The target is an organic solvent tolerance-like N-terminal domain-containing protein from Entotheonella.

Target sequence: MTFDRQTQTFLFQERVRVRRCDMTILCDRLRVFNDSAGQHVERLLFTGNVRMEQGARRVTAERAEYFDAEQKLILTGNPKAWDIEEQNELTGEEIVVFLEEDKMFVKQAHVRFHPRQQPSESP

Starting nanobody, numbered sequentially along the chain: QVQLQESGGGLVQAGGSLRLSCAVSGITGGIGGSYWYRQAPGKQRELVAIIDSRGIEIYADSAKGRFTISRDNTKNTVYLQMDNLKPEDTAVYYCNATWGGDDYWGQGTQVTVSS

Predicted starting complex, target first:
Amino acid sequence: MTFDRQTQTFLFQERVRVRRCDMTILCDRLRVFNDSAGQHVERLLFTGNVRMEQGARRVTAERAEYFDAEQKLILTGNPKAWDIEEQNELTGEEIVVFLEEDKMFVKQAHVRFHPRQQPSESP
Amino acid sequence: QVQLQESGGGLVQAGGSLRLSCAVSGITGGIGGSYWYRQAPGKQRELVAIIDSRGIEIYADSAKGRFTISRDNTKNTVYLQMDNLKPEDTAVYYCNATWGGDDYWGQGTQVTVSS
């Protein structure tokens, strides 16, 4: 752990692991942004081989940013999401996870793994 | 075997609401992941919303804040509540659901939003 005087942040490097309840986030680098009083975390920036696990849910990306006030996680850099109990893989330009609502929003979403069969044209 | 029946489409003025239903029959146990897609004339079919087997809701950006997907497992029915409809939402809406490792499609229901 190092303190970066230019950004007034703490930096964690190499095999970083963050746990919150049943959620675990792994990455190469974590930067912690506290409030102006230095008492509470306001934002986390995860970079490098980001992997999130929560129950059966899995998400990977190049970058993730956590916002404490909104309880949301924004994933970018080829984000992919799936559930180990389902055969679907969700991708997009950006995935937003709202941690308290079990909701996700995906920009330019694509689903893989046999998600469709063409409709029949038979009467 | 497995059949999907969509209903609830129609003609509505901008700002109005519609609730689409997709009834799934011919299965035992619960529905797996369930999807709503739409296809406007001359455009590619696009994802609107997903509800997975655990109840996690996933929305495309175009649906954010206006559409809500839900499921009633006692009726094996998936819903799409569409509020504050815009002319750009005019499309054929397709239900897709998974069961037993396969996925199944409905025939589609037309939604037309007039200005």
């Amino acid at each position: 752990m190092t303190f970066d005087r230019q950004t007034q942040t703490f930096l964690f490097q190499e095999r970083v692991r963050v746990r919150r309840c049943d959620m675990t986030i792994l990455c190469d680098r974590l930067r912690v942004f506290n409030d102006s009083a230095g008492q509470h975390v306001e934002r986390l920036l995860f970079t490098g081989n980001v992997r999130m696990e929560q129950g059966a849910r899995r998400v990977t990306a190049e970058r993730a940013e956590y916002f404490d006030a909104e309880q949301k996680l924004i994933l970018t850099g080829n984000p992919k999401a799936w559930d180990i109990e389902e055969q679907n893989e969700l991708t997009g330009e950006e995935i937003v996870v709202f941690l308290e609502e079990d909701k996700m929003f995906v920009k330019q979403a694509h689903v893989r793994f046999h998600p469709r069969q063409q409709p029949s044209e038979s009467p | 075997q497995v059949q999907l029946q969509e209903s609830g489409g129609g003609l509505v003025q901008a700002g109005g609401s519609l609730r689409l239903s997709c009834a799934v029959s011919g299965i035992t146990g619960g529905i797996g992941g369930s999807y709503w897609y739409r296809q406007a004339p001359g455009k590619q079919r696009e994802l609107v919303a997903i509800i997975d087997s655990r109840g996690i809701e996933i929305y495309a950006d175009s649906a954010k804040g206006r559409f809500t997907i839900s499921r009633d497992n006692t009726k094996n029915t998936v819903y799409l509540q569409m509020d504050n409809l815009k002319p750009e939402d005019t499309a054929v809406y397709y239900c897709n659901a998974t069961w037993g490792g396969d996925d199944y499609w409905g025939q589609g229901t037309q939604v037309t939003v007039s200005s």

All structures and outcomes described here are computed predictions, and none is an experimental measurement.

## Trial 1

Does G32K/S34M/I56F/G101Y affect binding? In the starting binder, Ile56 in CDR2 rests against target Arg57 and Asp102, Gly101 in CDR3 grazes target Gln87, and Gly32 and Ser34 in CDR1 make no lasting contact.

It seems to: predicted binding improves, and this becomes the running best. Phe56 lies against target Asp102, Lys103 and Met104, Tyr101 reaches target Arg116 and Gln117, and positions 32 and 34 stay free. The rings may cover more surface, though no single change can take the credit.

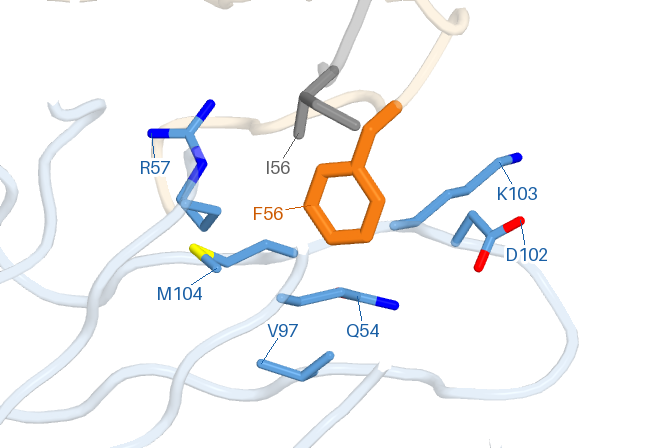
I56F, old side chain gray and new orange, with target residues including Arg57, Asp102, Lys103 and Met104 in blue. Only one of the repeated predictions is pictured each time, with dashes for its possible hydrogen bonds; the text counts only contacts that most of the models share.

## Trial 2

Tighter or looser binding after G33Y, where the CDR1 glycine only brushes target Glu86?

Much tighter, the model predicts, and the change is carried forward. Tyr33 hydrogen-bonds to target Asp83 and presses against it and Glu86, while binder Lys32 gains a salt bridge to Asp83. Tyrosine probably suits this acidic patch by offering both a broad ring and a hydroxyl donor.

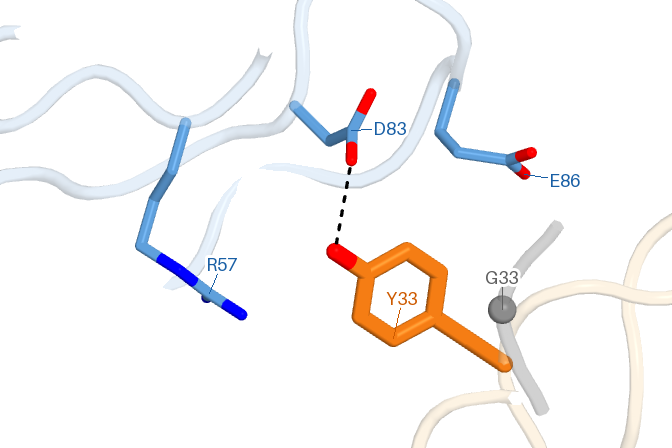
G33Y with target Arg57, Asp83 and Glu86.

## Trial 3

What's the verdict on G30I/K32G? Binder Gly30 has no steady partner, while Lys32 forms salt bridges with target Asp83 and Glu85 and leans on Glu86.

Unfavorable: predicted binding is weaker, so the running best stands. The binder shifts, both new residues skim target Gln39, and binder Thr98 leaves target Phe113. Losing the charge pairs may loosen the original placement.

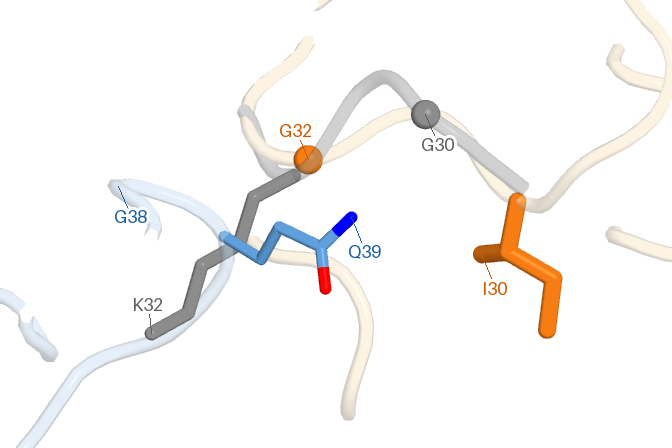
G30I/K32G near target Gly38 and Gln39, with the old binder overlaid on the new pose.

## Trial 4

Does K32G/M34T/F56T/E57T alter binding? Binder Lys32 holds the acidic patch, Met34 is free, and Phe56 covers target Arg57 and Asp102 through Met104. Binder Glu57 pairs backbones with target Asp102 and Met104 and forms a salt bridge with Lys103.

It seems to: predicted binding weakens sharply, and the variant is dropped. The model cannot place it reliably, so no new contacts explain the loss.

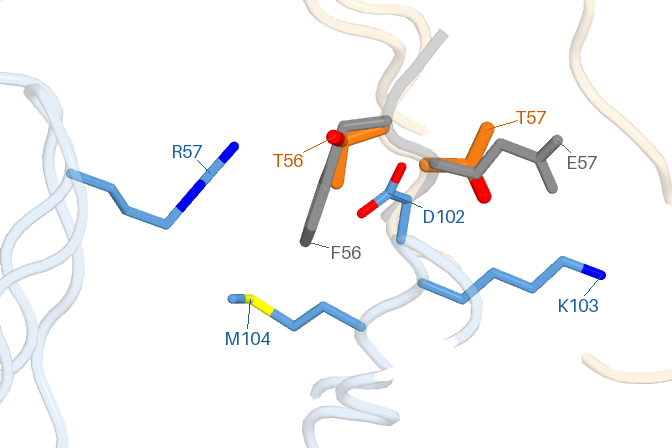
F56T/E57T laid onto the earlier pose, beside target Arg57 and Asp102 through Met104.

## Trial 5

Tighter or looser after K32G/F56L/T98I/Y101G? Besides the binder's salt-bridging Lys32 and well-packed Phe56, this replaces Thr98 and Tyr101 in CDR3, which touch target Phe113 and Gln87 respectively.

Far looser in the prediction, so nothing is kept. Leu56 and Ile98 retain their predecessors' partners, but the glycines make only glancing contact. That suggests the missing side chains are the cost, without singling out either.

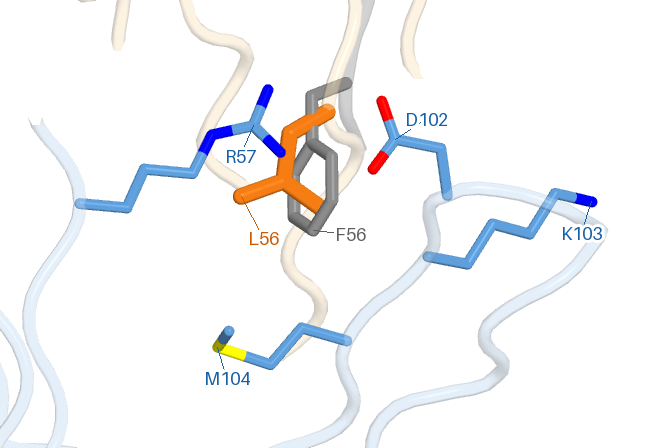
F56L with target Arg57 and Asp102 through Met104.

## Trial 6

What's the verdict on G30N, at a CDR1 glycine with no steady target contact?

Indifferent: predicted binding hardly moves, and Gly30 stays. Asn30 finds no partner either, which probably explains the result.

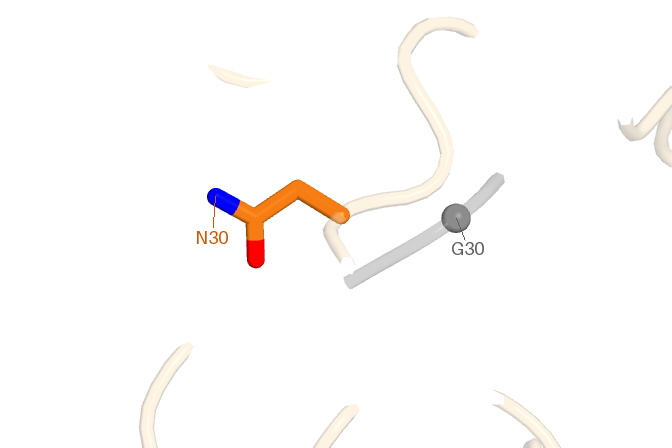
G30N, with no target residue near enough to draw.

## Trial 7

Does Y59V/Y101Q affect binding? Binder Tyr59 pairs backbones with target Met104 and Val106 and rests on Phe105, while binder Tyr101 touches target Gln87.

Apparently so: predicted binding weakens greatly, and the running best holds. In a different pose, Val59 pairs with the backbone of target Arg17, and Gln101 has no stable partner. Valine can make the same backbone bonds as tyrosine, so lost ring packing at either position is a likelier cause.

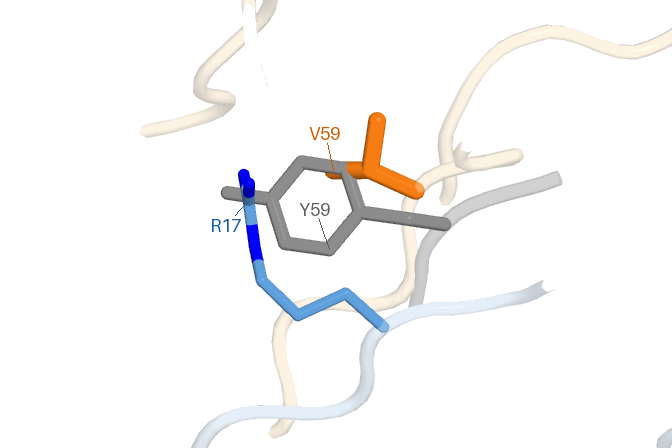
Y59V near target Arg17, with the old binder overlaid on the new pose.

## Trial 8

Tighter or looser after D102G, which removes a binder CDR3 aspartate that just grazes target Phe113?

Neither, really, by prediction, and the change is not adopted. Gly102 makes no lasting contact, and the aspartate seems to add little.

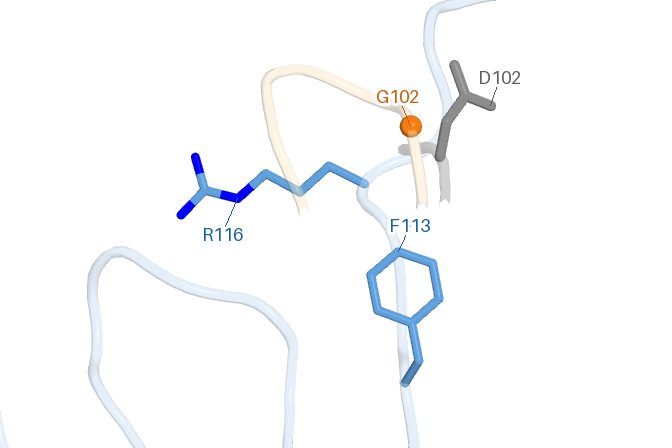
Binder D102G with target Phe113 and Arg116.

## Trial 9

What's the verdict on K32D/Y33L/G100I/Y101S? Binder Lys32 and Tyr33 grip the acidic patch, while Gly100's backbone hydrogen-bonds to target Gln87 and Tyr101 rests against that same residue.

Unfavorable: predicted binding is far weaker, and the variant is set aside. The binder relocates, with Asp32 bonding to target His40, Leu33 to target Gln39 and Ile100 to target Ala37, leaving Ser101 free. The acidic patch may repel aspartate, and leucine lacks tyrosine's hydroxyl, but the effects cannot be separated.

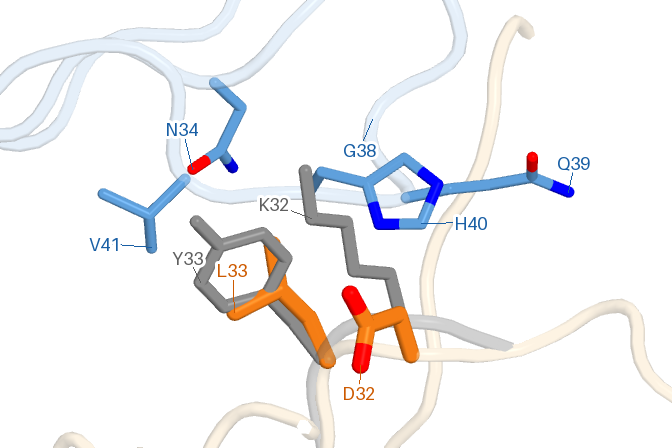
K32D/Y33L near target Asn34 and Gly38 through Val41, with the old binder overlaid on the new pose.

## Trial 10

Does K32G/F56I affect binding? It removes the binder's salt bridges to target Asp83 and Glu85, and its ring over target Arg57 and Asp102 through Met104.

It doesn't appear to: predicted binding is similar, and the running best remains. The pose differs, however, with Gly32 brushing target Gln39 and Ile56 against target Arg20, Val41 and Tyr66. These new contacts may compensate, so the tie says little about the original site.

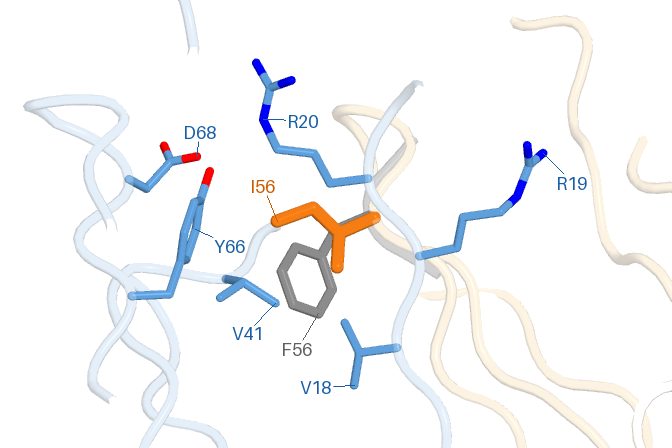
F56I near target Arg20, Val41 and Tyr66, with the old binder overlaid on the new pose.

## Trial 11

Tighter or looser after Y35H/E57L/Y59R/Y101D? Binder Tyr35 hydrogen-bonds to target Asn88 and touches Val111. Binder Glu57 and Tyr59 pair with the target strand from Asp102 to Val106, and Tyr101 meets target Gln87.

Much looser, as computed, and the changes are discarded. No trustworthy pose emerges, leaving the cause unresolved.

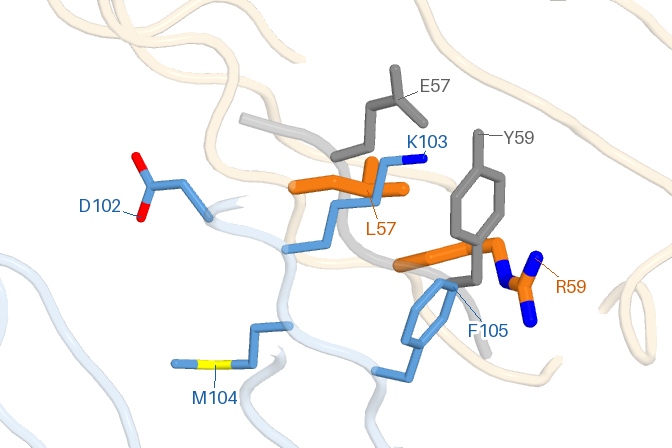
E57L/Y59R with target Asp102 through Phe105.

## Trial 12

What's the verdict on Y35D/F56I? Binder Tyr35 engages target Asn88 and Val111, and Phe56 covers target Arg57 and Asp102 through Met104.

Unfavorable: modelled binding is far weaker, and neither change is kept. There is no dependable pose to inspect. Aspartate may be too short to replace Tyr35, though F56I could also contribute.

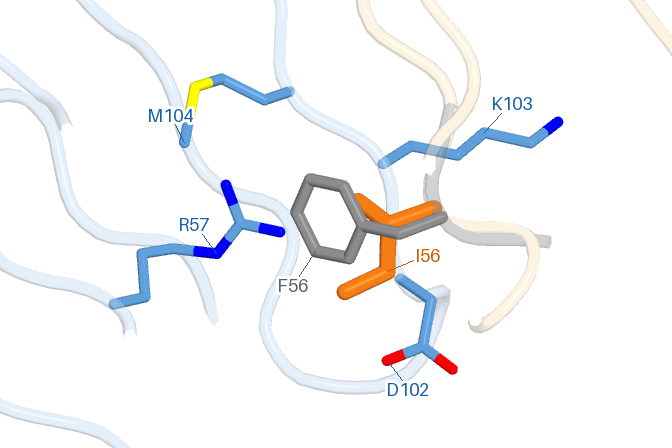
F56I laid onto the earlier pose, beside target Arg57 and Asp102 through Met104.

## Trial 13

Does binding respond to Y101L, which replaces the CDR3 ring resting on target Gln87?

It seems to: predicted binding falls steeply, so Tyr101 stays. Leu101 finds no steady partner and the pose shifts, breaking binder Asp52's salt bridge to target Arg57 and binder Thr98's contact with target Phe113. This lone change suggests that tyrosine helps seat the whole binder in a way that hydrophobicity alone cannot.

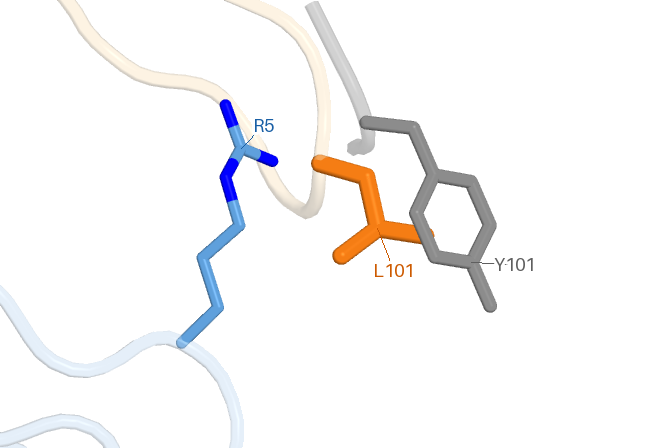
Y101L near target Arg5, with the old binder overlaid on the new pose.

## Trial 14

Tighter or looser after I31F/W99K, where neither Ile31 in CDR1 nor Trp99 in CDR3 steadily touches the target?

Tighter, the model predicts, and this becomes the running best. Phe31 and Lys99 also lack steady partners, so their contacts do not explain the gain. An effect on loop shape is possible.

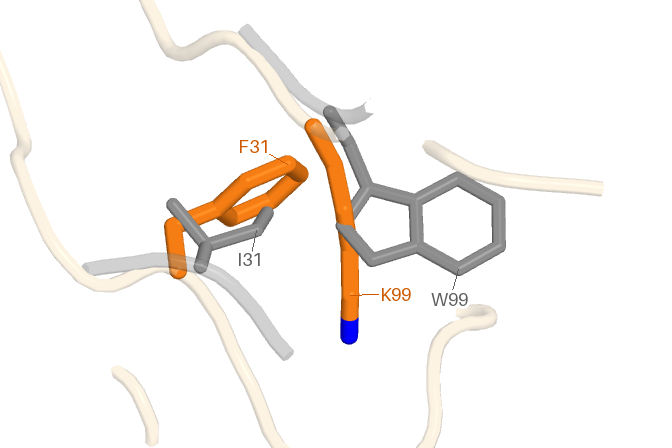
I31F/W99K, with no target residue near enough to draw.

## Trial 15

What's the verdict on Y33L/R54Y/E57Y/Y59V? Binder Tyr33 holds target Asp83 and Glu86. In CDR2, Arg54 is free, while Glu57 and Tyr59 pair with the target strand.

Unfavorable: expected binding is much weaker, and the running best is unchanged. The model settles on no convincing placement. Disturbing the contacts with both patch and strand may be responsible.

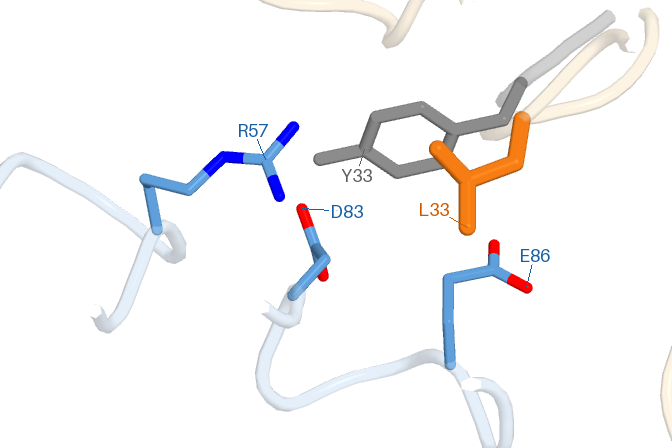
Y33L with target Arg57, Asp83 and Glu86.

## Trial 16

Does F56M/Y59H/G100P/Y101H affect binding? Binder Phe56 and Tyr59 line the target strand, Gly100 grazes target Gln87, and Tyr101 now lies against target Pro115 and Pro119.

It seems to: predicted binding weakens greatly, and the variant is dropped. His59 keeps the strand contacts, and Pro100 and His101 hydrogen-bond to the backbone of target Arg116. However, Met56 loses target Lys103 and Met104, and His101 leaves the prolines. The new bonds may not repay the lost packing.

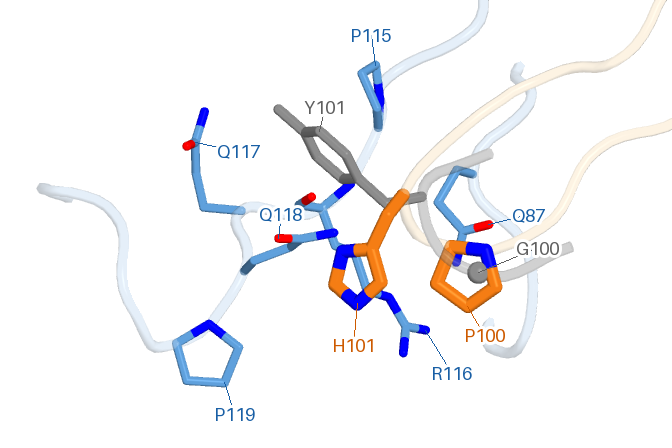
G100P/Y101H with target Gln87 and Pro115 through Pro119.

## What the predictions favor

The best design comes from trial 14 and carries I31F/G32K/G33Y/S34M/I56F/W99K/G101Y. It is predicted to bind far better than the start, with a confidently modelled interface.

Final sequence: QVQLQESGGGLVQAGGSLRLSCAVSGITGGFKYMYWYRQAPGKQRELVAIIDSRGFEIYADSAKGRFTISRDNTKNTVYLQMDNLKPEDTAVYYCNATKGYDDYWGQGTQVTVSS

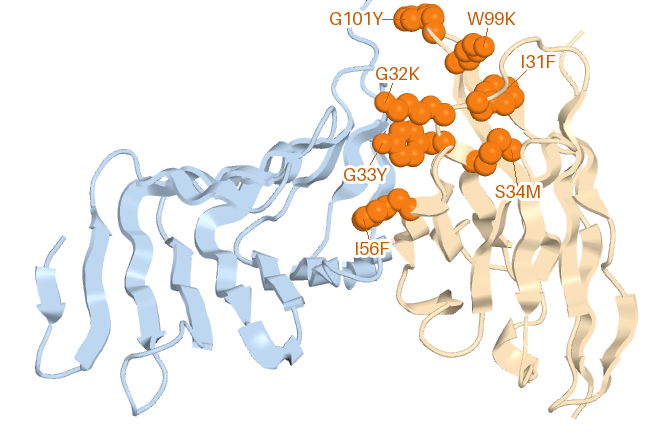
The final complex, target pale blue and binder pale orange, with side chains that differ from the start as orange spheres.

The predictions favor a CDR2 that pairs backbones with the target strand from Asp102 to Val106 through Glu57 and Tyr59. Around that pairing, the best design has rings at 56 and 59, hydrophobic Ile58 against target Leu90 and Met104, and acids at 52 and 57 opposite target Arg57 and Lys103.

The clearest single-change evidence supports two binder tyrosines: Tyr33 at target Asp83 and Glu86, and Tyr101, which ends up against target Pro115 and Pro119. Positively charged Lys32 facing the acidic patch and Tyr35 bonding to target Asn88 also look useful, although they, like the CDR2 rings, are only changed in combination. Binder Phe31 and Lys99 are favored as a pair, for unclear reasons.

The predictions argue against swapping the interface rings for smaller side chains, placing negative charge opposite the acidic patch, or disturbing several of these anchors at once.